The target was a gene transfer agent protein from Sphingomonas. Its binding site lay mostly across a set of beta strands, where a patch of valine, isoleucine and leucine side chains was bordered by acidic residues and loops.

Target sequence: MATSAKEAVEAAIYEALSSSVTVARVYQDVPEDAPYPLVIIGDMSSARLPGKEPSRDRIVTVHIITLVEASERAPLLALLAQVDAALDGETLHQPGWTIVGAFENDDAVLGDDGDYSGVSIFSFVALEG

The starting binder was a 123-residue nanobody: DVQLVESGGGLVQPGGSLRLSCAASGRTLSTYSMGWFRQAPGKEREFIGAINYRDGKKYYALSEKGRFTISRDNSKNTLYLQMNSLRPEDTAVYYCAAGKSPYLFTVRFADYWGQGTLVTVSS

Predicted structure:
């Protein structure tokens, strides 16, 4: 069976983040006992490209979770900057796929002990061929 | 087998407060992260806050900073959402969720959902 747009995007993101994010480990599934800081490739949704042609091309929206063990914003901002640099505006490749990423937005979540964590949203245009 | 039932929704005036409850089945509170999400008409379901099942740490969306508090009562197997200083833009269906992930921050990590309870903030 040929690789789906979502499968290709996840693999491309993992490779890009793993090579560019130096301060954290990158996971495709949430690990049980991973040391902080870490990056998790999270929620994905896909939609047709605008237009009427039948194809396997998709726009894939991905949520990236960043976890730091710090009460100050600087470590979170540094990690978010690495994630952004790896994905925003980048052309990524997988066998049979060309993928272009774009930053949508980010936000922070606040732990009750004051630690910051982040959620970043990216969209990827995944073109088969 | 996880069952989640929300209650406590209703009509409230701007500036008011409301407490939502989520009754959970079995050992859900000790086995799963628990959290609250909401969905306004025509919008995507959005994260409000959650409790990590491994260490009990609570996380909140920054957009709700200081207005919403999550708590649990393990003896009643119930999760709560205290909402203060309510605004018309808080009008939504509020959902309780449970997830196997310790970090229940997005819908992807929610494995089980309740039916929702409607909160309307209006004069």
């Amino acid at each position: 069976m040929a690789t789906s747009a979502k499968e290709a995007v996840e693999a491309a993101i993992y490779e890009a983040l793993s090579s560019s994010v130096t301060v954290a480990r990158v996971y495709q599934d949430v690990p049980e006992d991973a040391p902080y800081p870490l990056v998790i490739i999270g929620d994905m949704s896909s939609a047709r490209l605008p237009g009427k042609e039948p194809s396997r091309d998709r726009i894939v929206t991905v949520h990236i979770i960043t976890l730091v063990e710090a009460s100050e914003r600087a470590p979170l901002l540094a990690l978010l900057a690495q994630v952004d640099a790896a994905l925003d505006g980048e052309t990524l490749h997988q066998p049979g796929w060309t993928i272009v990423g774009a930053f949508e937005n980010d936000d922070a979540v606040l732990g009750d002990d004051g630690d910051y964590s982040g959620v970043s949203i990216f969209s990827f245009v995944a073109l088969e061929g | 087998d996880v069952q989640l039932v929300e209650s406590g929704g209703g009509l409230v005036q701007p500036g008011g407060s409301l407490r939502l409850s989520c009754a959970a089945s079995g050992r859900t509170l000790s086995t799963y992260s628990m959290g609250w999400f909401r969905q306004a008409p025509g919008k995507e379901r959005e994260f409000i806050g959650a409790i990590n099942y491994r260490d009990g740490k609570k996380y909140y969306a920054l957009s709700e900073k200081g207005r919403f508090t999550i708590s649990r009562d393990n003896s009643k197997n119930t999760l709560y959402l205290q909402m203060n200083s309510l605004r018309p833009e808080d009008t939504a269906v509020y959902y309780c969720a449970a997830g196997k992930s310790p970090y229940l921050f997005t819908v992807r990590f929610a494995d089980y959902w309740g039916q929702g309870t409607l909160v309307t903030v209006s004069s």

All structures and outcomes described here were computed, not measured. Residues are numbered sequentially along each chain rather than by an antibody scheme.

In the starting model, the backbone of binder residues Lys58, Tyr60 and Leu62 hydrogen-bonded to the backbone of target Asp112, Leu110 and Ala108. Nearby, the binder's Lys57 paired with target aspartates, while its CDR3 loop covered the hydrophobic patch. Each variant was made from the best design so far, the template, and compared with it.

The swaps R54S and Y103W were predicted to leave the binder holding the target less tightly. In the template, Arg54 of CDR2 only grazed target Pro31 and Glu32, while Tyr103 of CDR3 rested against target Val30, Ile40 and Leu67. The variant could not be placed on the target with confidence. Tryptophan may have been too bulky for that spot, but its effect could not be separated from the loss of the arginine.

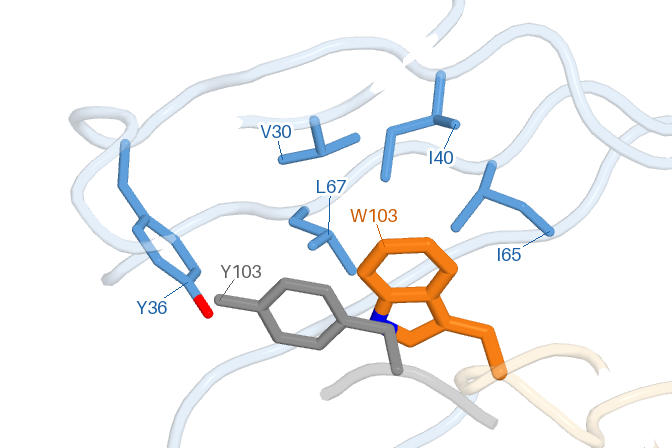
Y103W is shown with the old side chain in gray, the new one in orange, and target Val30, Tyr36, Ile40, Ile65 and Leu67 in blue. These views use one predicted model apiece and draw its polar contacts as dashes; the text follows the consensus of the predictions, so the two can differ.

On its own, Y103T made the nanobody a worse binder in the model. Threonine is short and branched, and probably could not replace the tyrosine ring against target Val30, Ile40 and Leu67. No reliable pose emerged to confirm this.

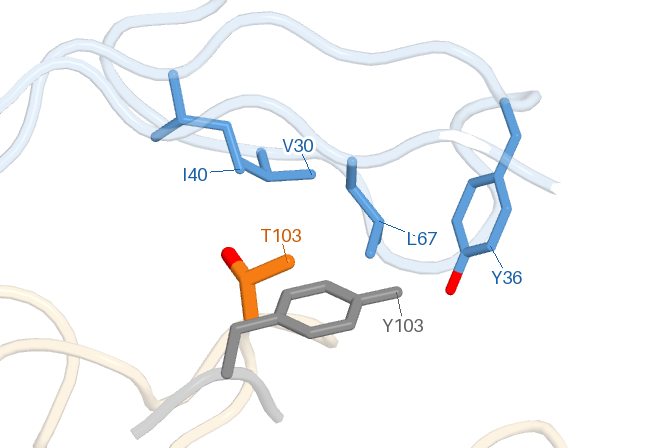
Y103T is shown beside target Val30, Tyr36, Ile40 and Leu67.

Under R54G and R108N, the predicted interface became weaker. Both binder arginines had been peripheral, with Arg108 of CDR3 just brushing target Asp43 and Met44. Such light contacts did not explain the loss, and the variant had no dependable pose to inspect.

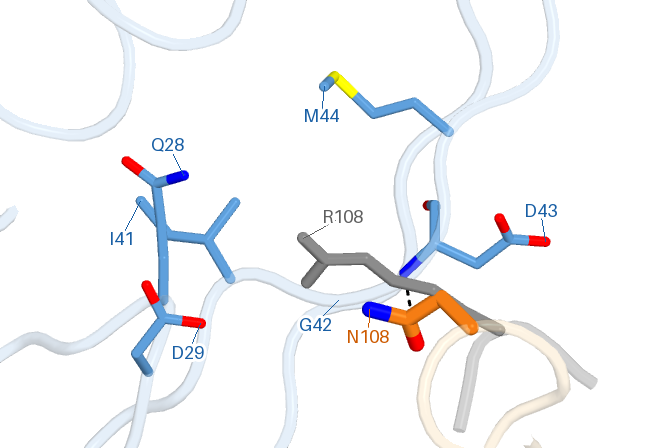
R108N is shown with nearby target residues, including Asp29, Gly42, Asp43 and Met44.

The computed outcome of R108G alone was an improvement in engagement of the target, and this variant became the template. Glycine kept only a faint touch on target Asp43, so the gain did not come from new contacts at that position. Removing a long side chain that did little, or giving the backbone more freedom, may have helped CDR3 settle. The previous loss was therefore hard to blame simply on the absence of Arg108.

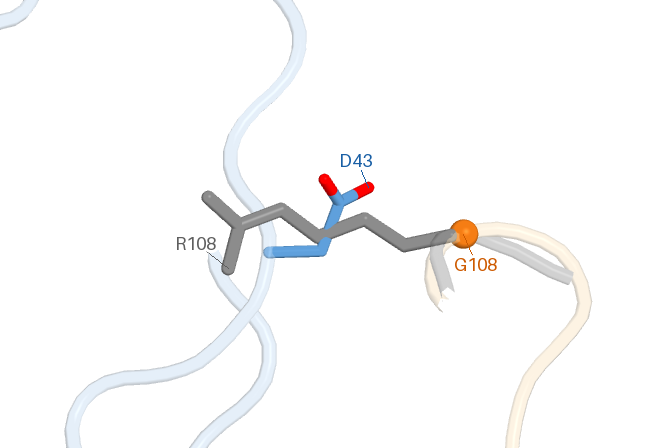
R108G is shown near target Asp43, with the old binder laid onto the new pose.

With F105R and T106V, the binder was expected to hold the target far less tightly. In CDR3, Phe105 had sat among target Ile65, Val109 and Val119, and Thr106 had hydrogen-bonded to target His63 while touching Val119. The model found no convincing arrangement for the variant. Putting a charge into the hydrophobic patch was the likelier problem, although valine also gave up the threonine's hydroxyl.

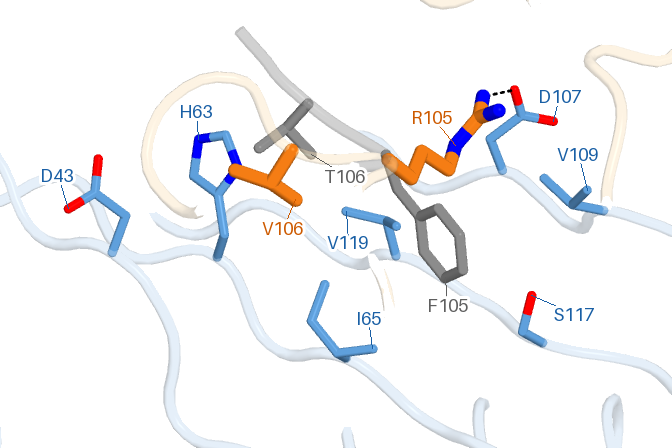
F105R and T106V are shown among target residues including His63, Ile65, Val109 and Val119.

Together, Y59W and F109M made the nanobody bind better in the prediction, and both were carried forward. Tyr59 of CDR2 had lain against target Val109 and Gly111. The broader tryptophan ring kept those contacts and extended to Leu110, Asp115 and Ser117. In CDR3, Phe109 had touched target Gly42 and Ile65, whereas the flexible methionine lay against His63 and Ile65. The tryptophan's wider coverage of the strands was a plausible source of the gain, though neither swap was tested alone.

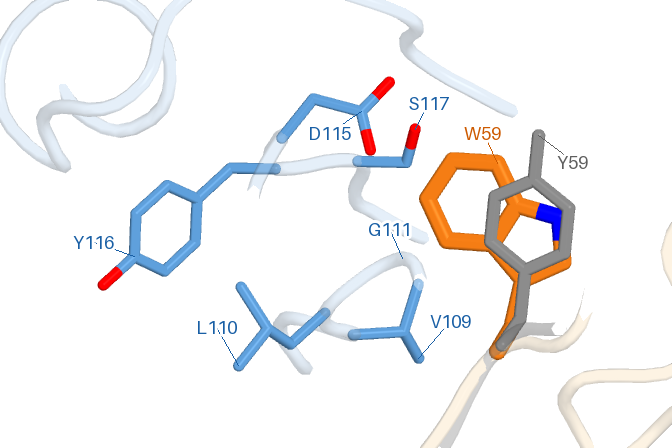
Y59W is shown with target Val109, Leu110, Gly111, Asp115, Tyr116 and Ser117.

Under W59Y and F105L, the modelled interface became much weaker. One swap took away the broad ring just added, and the other put a smaller, nonaromatic side chain where the binder's Phe105 had met target Ile65, Val109 and Val119. No trustworthy pose resulted. Both swaps may have left hydrophobic surface poorly covered.

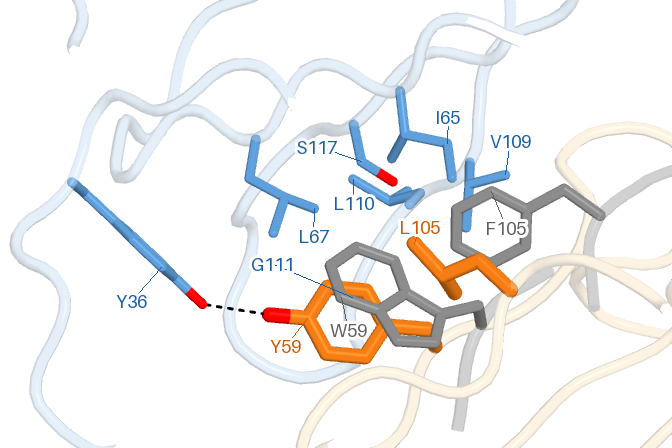
W59Y and F105L are shown with target residues including Ile65, Leu67, Val109 and Ser117.

The predicted outcome of K58R and Y103A was essentially no change, so the template stayed. In CDR2, Arg58 kept the lysine's backbone hydrogen bond to target Asp112 and added a salt bridge to it. Ala103 gave up most of the tyrosine's packing against target Val30, Ile40, Ile65 and Leu67.

Elsewhere, the binder's Asn52 and Arg54 gained contacts with target Tyr36, and Arg54 bonded to the backbone of target Ala34, while the binder's Thr106 lost its hydrogen bond to His63. Gains and losses may have cancelled. In this setting, at least, the design could do without Tyr103.

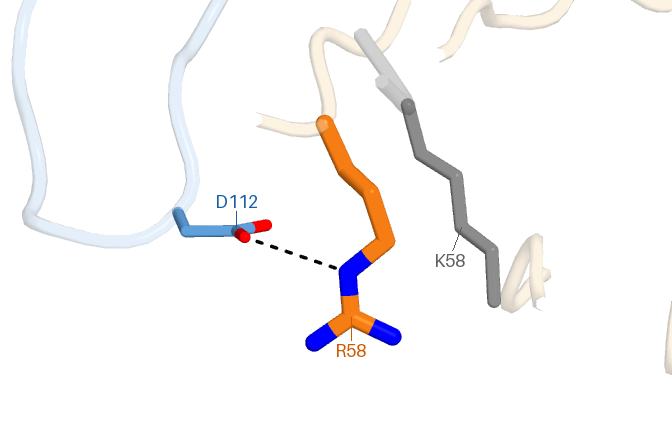
K58R is shown next to target Asp112.

P102I and T106A were predicted to tighten binding, and the pair entered the template. Ile102 of CDR3 leaned on target Val30, as the proline had. Ala106 lost the threonine's hydrogen bond to target His63 and its contact with Val119, and only skimmed His63 and Ile121. These contacts offered no clear reason for the gain, though a smaller residue at 106 may have given the loop room to sit more comfortably.

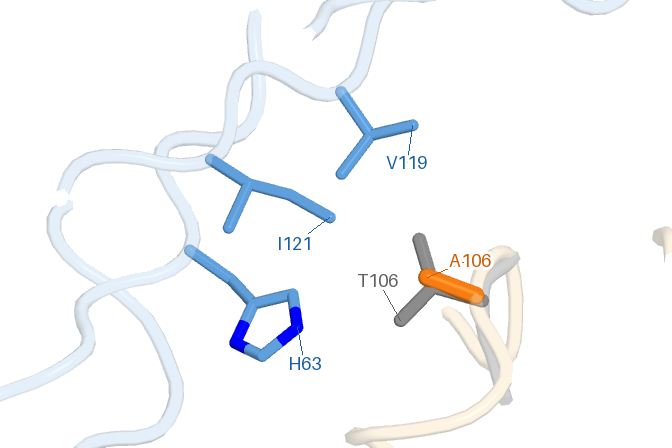
T106A is shown with target His63, Val119 and Ile121.

F105W and M109D made the nanobody a far worse binder in the model. Trp105 touched the same target residues as the phenylalanine: Ile65, Val109, Ser117 and Val119. Asp109 replaced the methionine's packing against target His63 with a hydrogen bond, but also brought a negative charge close to target Asp43. That repulsion was the most visible suspect, although strain from the larger ring could not be excluded.

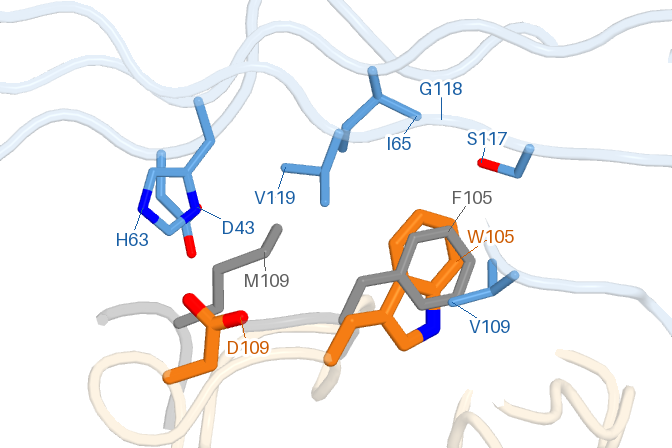
F105W and M109D are shown with target residues including Asp43, His63, Ile65 and Val119.

Under F105R and G108Y, the computed interface became much weaker. Arginine again replaced the ring in the middle of the hydrophobic patch, and a bulky tyrosine replaced a glycine that had only grazed target His63. The pose was too uncertain to read. Both variants carrying Arg105 had now fared very poorly, consistent with a cost for burying charge, though each included a second swap.

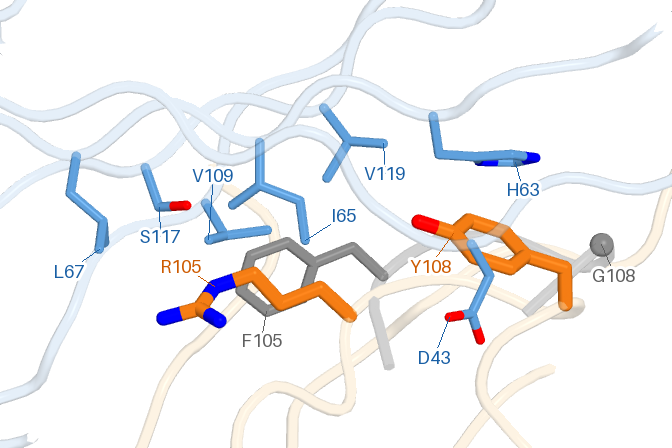
F105R and G108Y are shown with target residues including Asp43, His63, Ile65 and Val109.

The predicted outcome of I102M and G108Y was a large loss of engagement. The binder's Ile102 had rested on target Val30, with Gly108 close to target His63, and the variant could not be positioned reliably. Since methionine kept position 102 hydrophobic, suspicion fell more on the tyrosine. That reading was unproven, but it agreed with the earlier benefit of removing the side chain at 108.

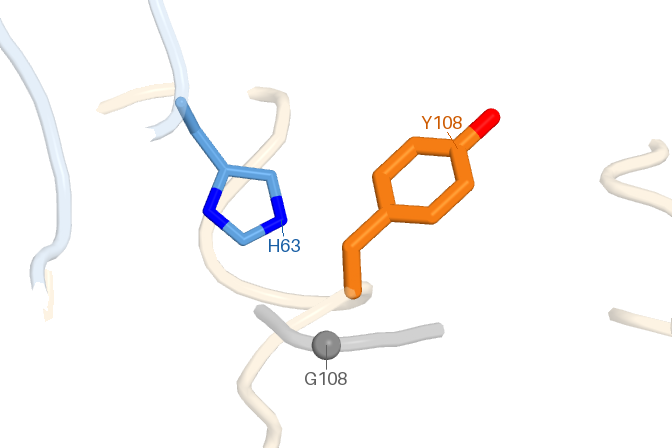
G108Y is shown near target His63, with the variant laid onto the earlier design's pose.

K58R and Y103I were expected to leave the binder holding on far less tightly. Arg58 again formed a salt bridge with target Asp112, but this time the pose shifted. Ile103 lay against target Ser117, Gly118 and Val119, away from the tyrosine's place by Val30, Ile40, Ile65 and Leu67.

The binder's Trp59, Ile102 and Phe105 also lost their respective contacts with target Leu67, Val30 and Ile65. Alanine had been tolerated alongside Arg58 in an earlier template, so the trouble may have been more than a missing ring. Isoleucine, like threonine, branches next to the backbone, a shape that might suit this position poorly.

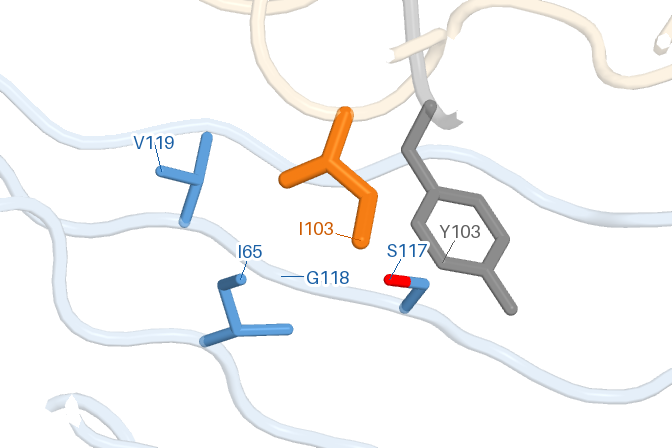
Y103I is shown with target Ile65, Ser117, Gly118 and Val119, with the old binder laid onto the new pose.

The single swap K57E made predicted binding far worse. Lys57 of CDR2 had formed salt bridges with target Asp113 and Asp115, and with glutamate there the model settled on no credible pose. Reversing the charge most likely turned attraction to this acidic stretch into repulsion.

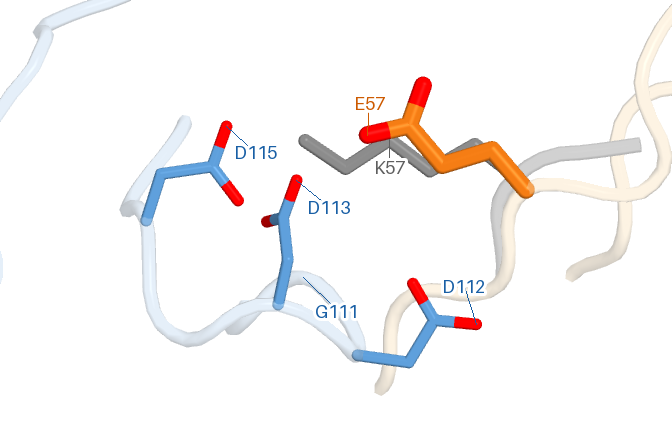
K57E is shown near target Gly111, Asp112, Asp113 and Asp115, with the variant laid onto the earlier design's pose.

Under I102P and F105Y, the modelled interface became stronger, and this variant took over as the template. The restored proline still touched target Val30. Tyr105 preserved the phenylalanine's contacts with target Ile65, Val109, Ser117 and Val119, and added a hydrogen bond to Ser117. A ring tipped with a hydroxyl seemed well suited to a hydrophobic patch with a serine at its edge, although the proline may have contributed too.

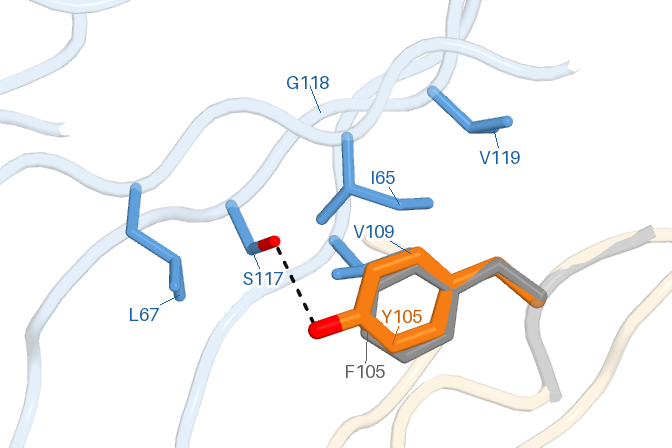
F105Y is shown with target Ile65, Leu67, Val109, Ser117, Gly118 and Val119.

The computed outcome of L29G and P102E was a loss of engagement. Position 29, in CDR1, made no consistent contact with the target before or after. Glu102 lost the proline's contact with target Val30, and the binder's Arg54 and Tyr103 came away from that valine as well, with Tyr103 also leaving target Leu67. A charged side chain was probably a poor partner for Val30, and removing the leucine could also have loosened the nanobody's own loops.

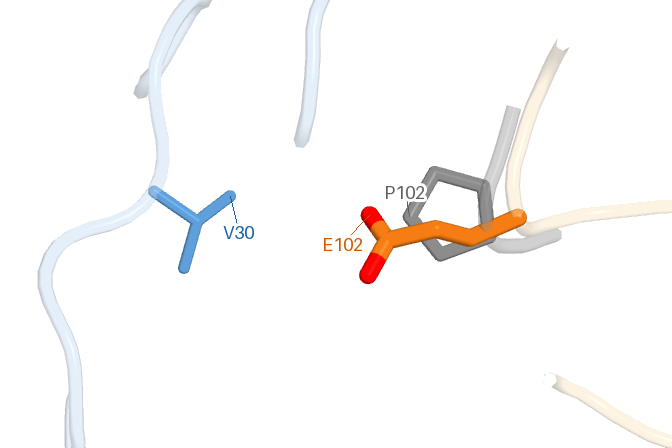
P102E is shown beside target Val30.

A106I was predicted to loosen the binder's hold. Where alanine had only skimmed target His63 and Ile121, isoleucine pressed against Val119 and Ile121. However, the binder's Arg54, Pro102 and Tyr103 all lost contact with target Val30. Closer packing in one place appeared to come at the expense of another part of the interface.

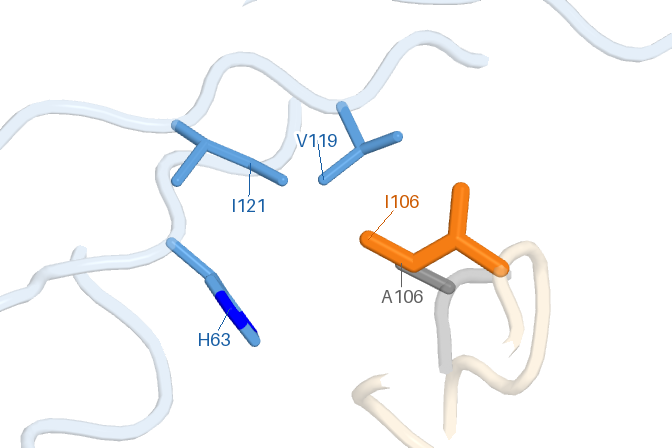
A106I is shown with target His63, Val119 and Ile121.

The best design overall was the template produced by I102P and F105Y. It differed from the start by Y59W, F105Y, T106A, R108G and F109M, with position 102 back at proline. It ranked far above the starting nanobody in predicted binding, and its interface was modelled with confidence.

Final sequence: DVQLVESGGGLVQPGGSLRLSCAASGRTLSTYSMGWFRQAPGKEREFIGAINYRDGKKWYALSEKGRFTISRDNSKNTLYLQMNSLRPEDTAVYYCAAGKSPYLYAVGMADYWGQGTLVTVSS

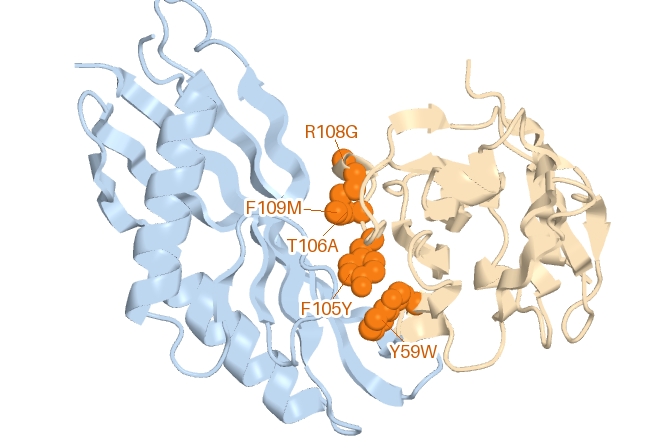
The whole final complex is shown with the target in pale blue, the binder in pale orange, and the side chains that differ from the start as orange spheres.

For this target, the predictions favored aromatic rings over the hydrophobic strands and positive charge beside the acidic loop. Binder position 59 did best with tryptophan, spread across the target from Val109 to Ser117, and position 105 with tyrosine, which covered target Ile65, Val109 and Val119 while bonding to Ser117. Methionine at binder position 109 lay against target His63 and Ile65. Each of these arrived with another swap, so their individual shares remained uncertain. The binder's Lys57 supplied the charge for target Asp113 and Asp115, next to backbone hydrogen bonds from its Lys58 and Tyr60, and its Pro102 and Tyr103 held the edge around target Val30.

The predictions also favored keeping binder positions 106 and 108 small, as alanine and glycine. Single swaps argued against glutamate at 57, threonine at 103 and isoleucine at 106. Paired swaps argued more tentatively against acids at 102 or 109, isoleucine or tryptophan at 103, arginine, leucine or tryptophan at 105, and a bulky ring at 108.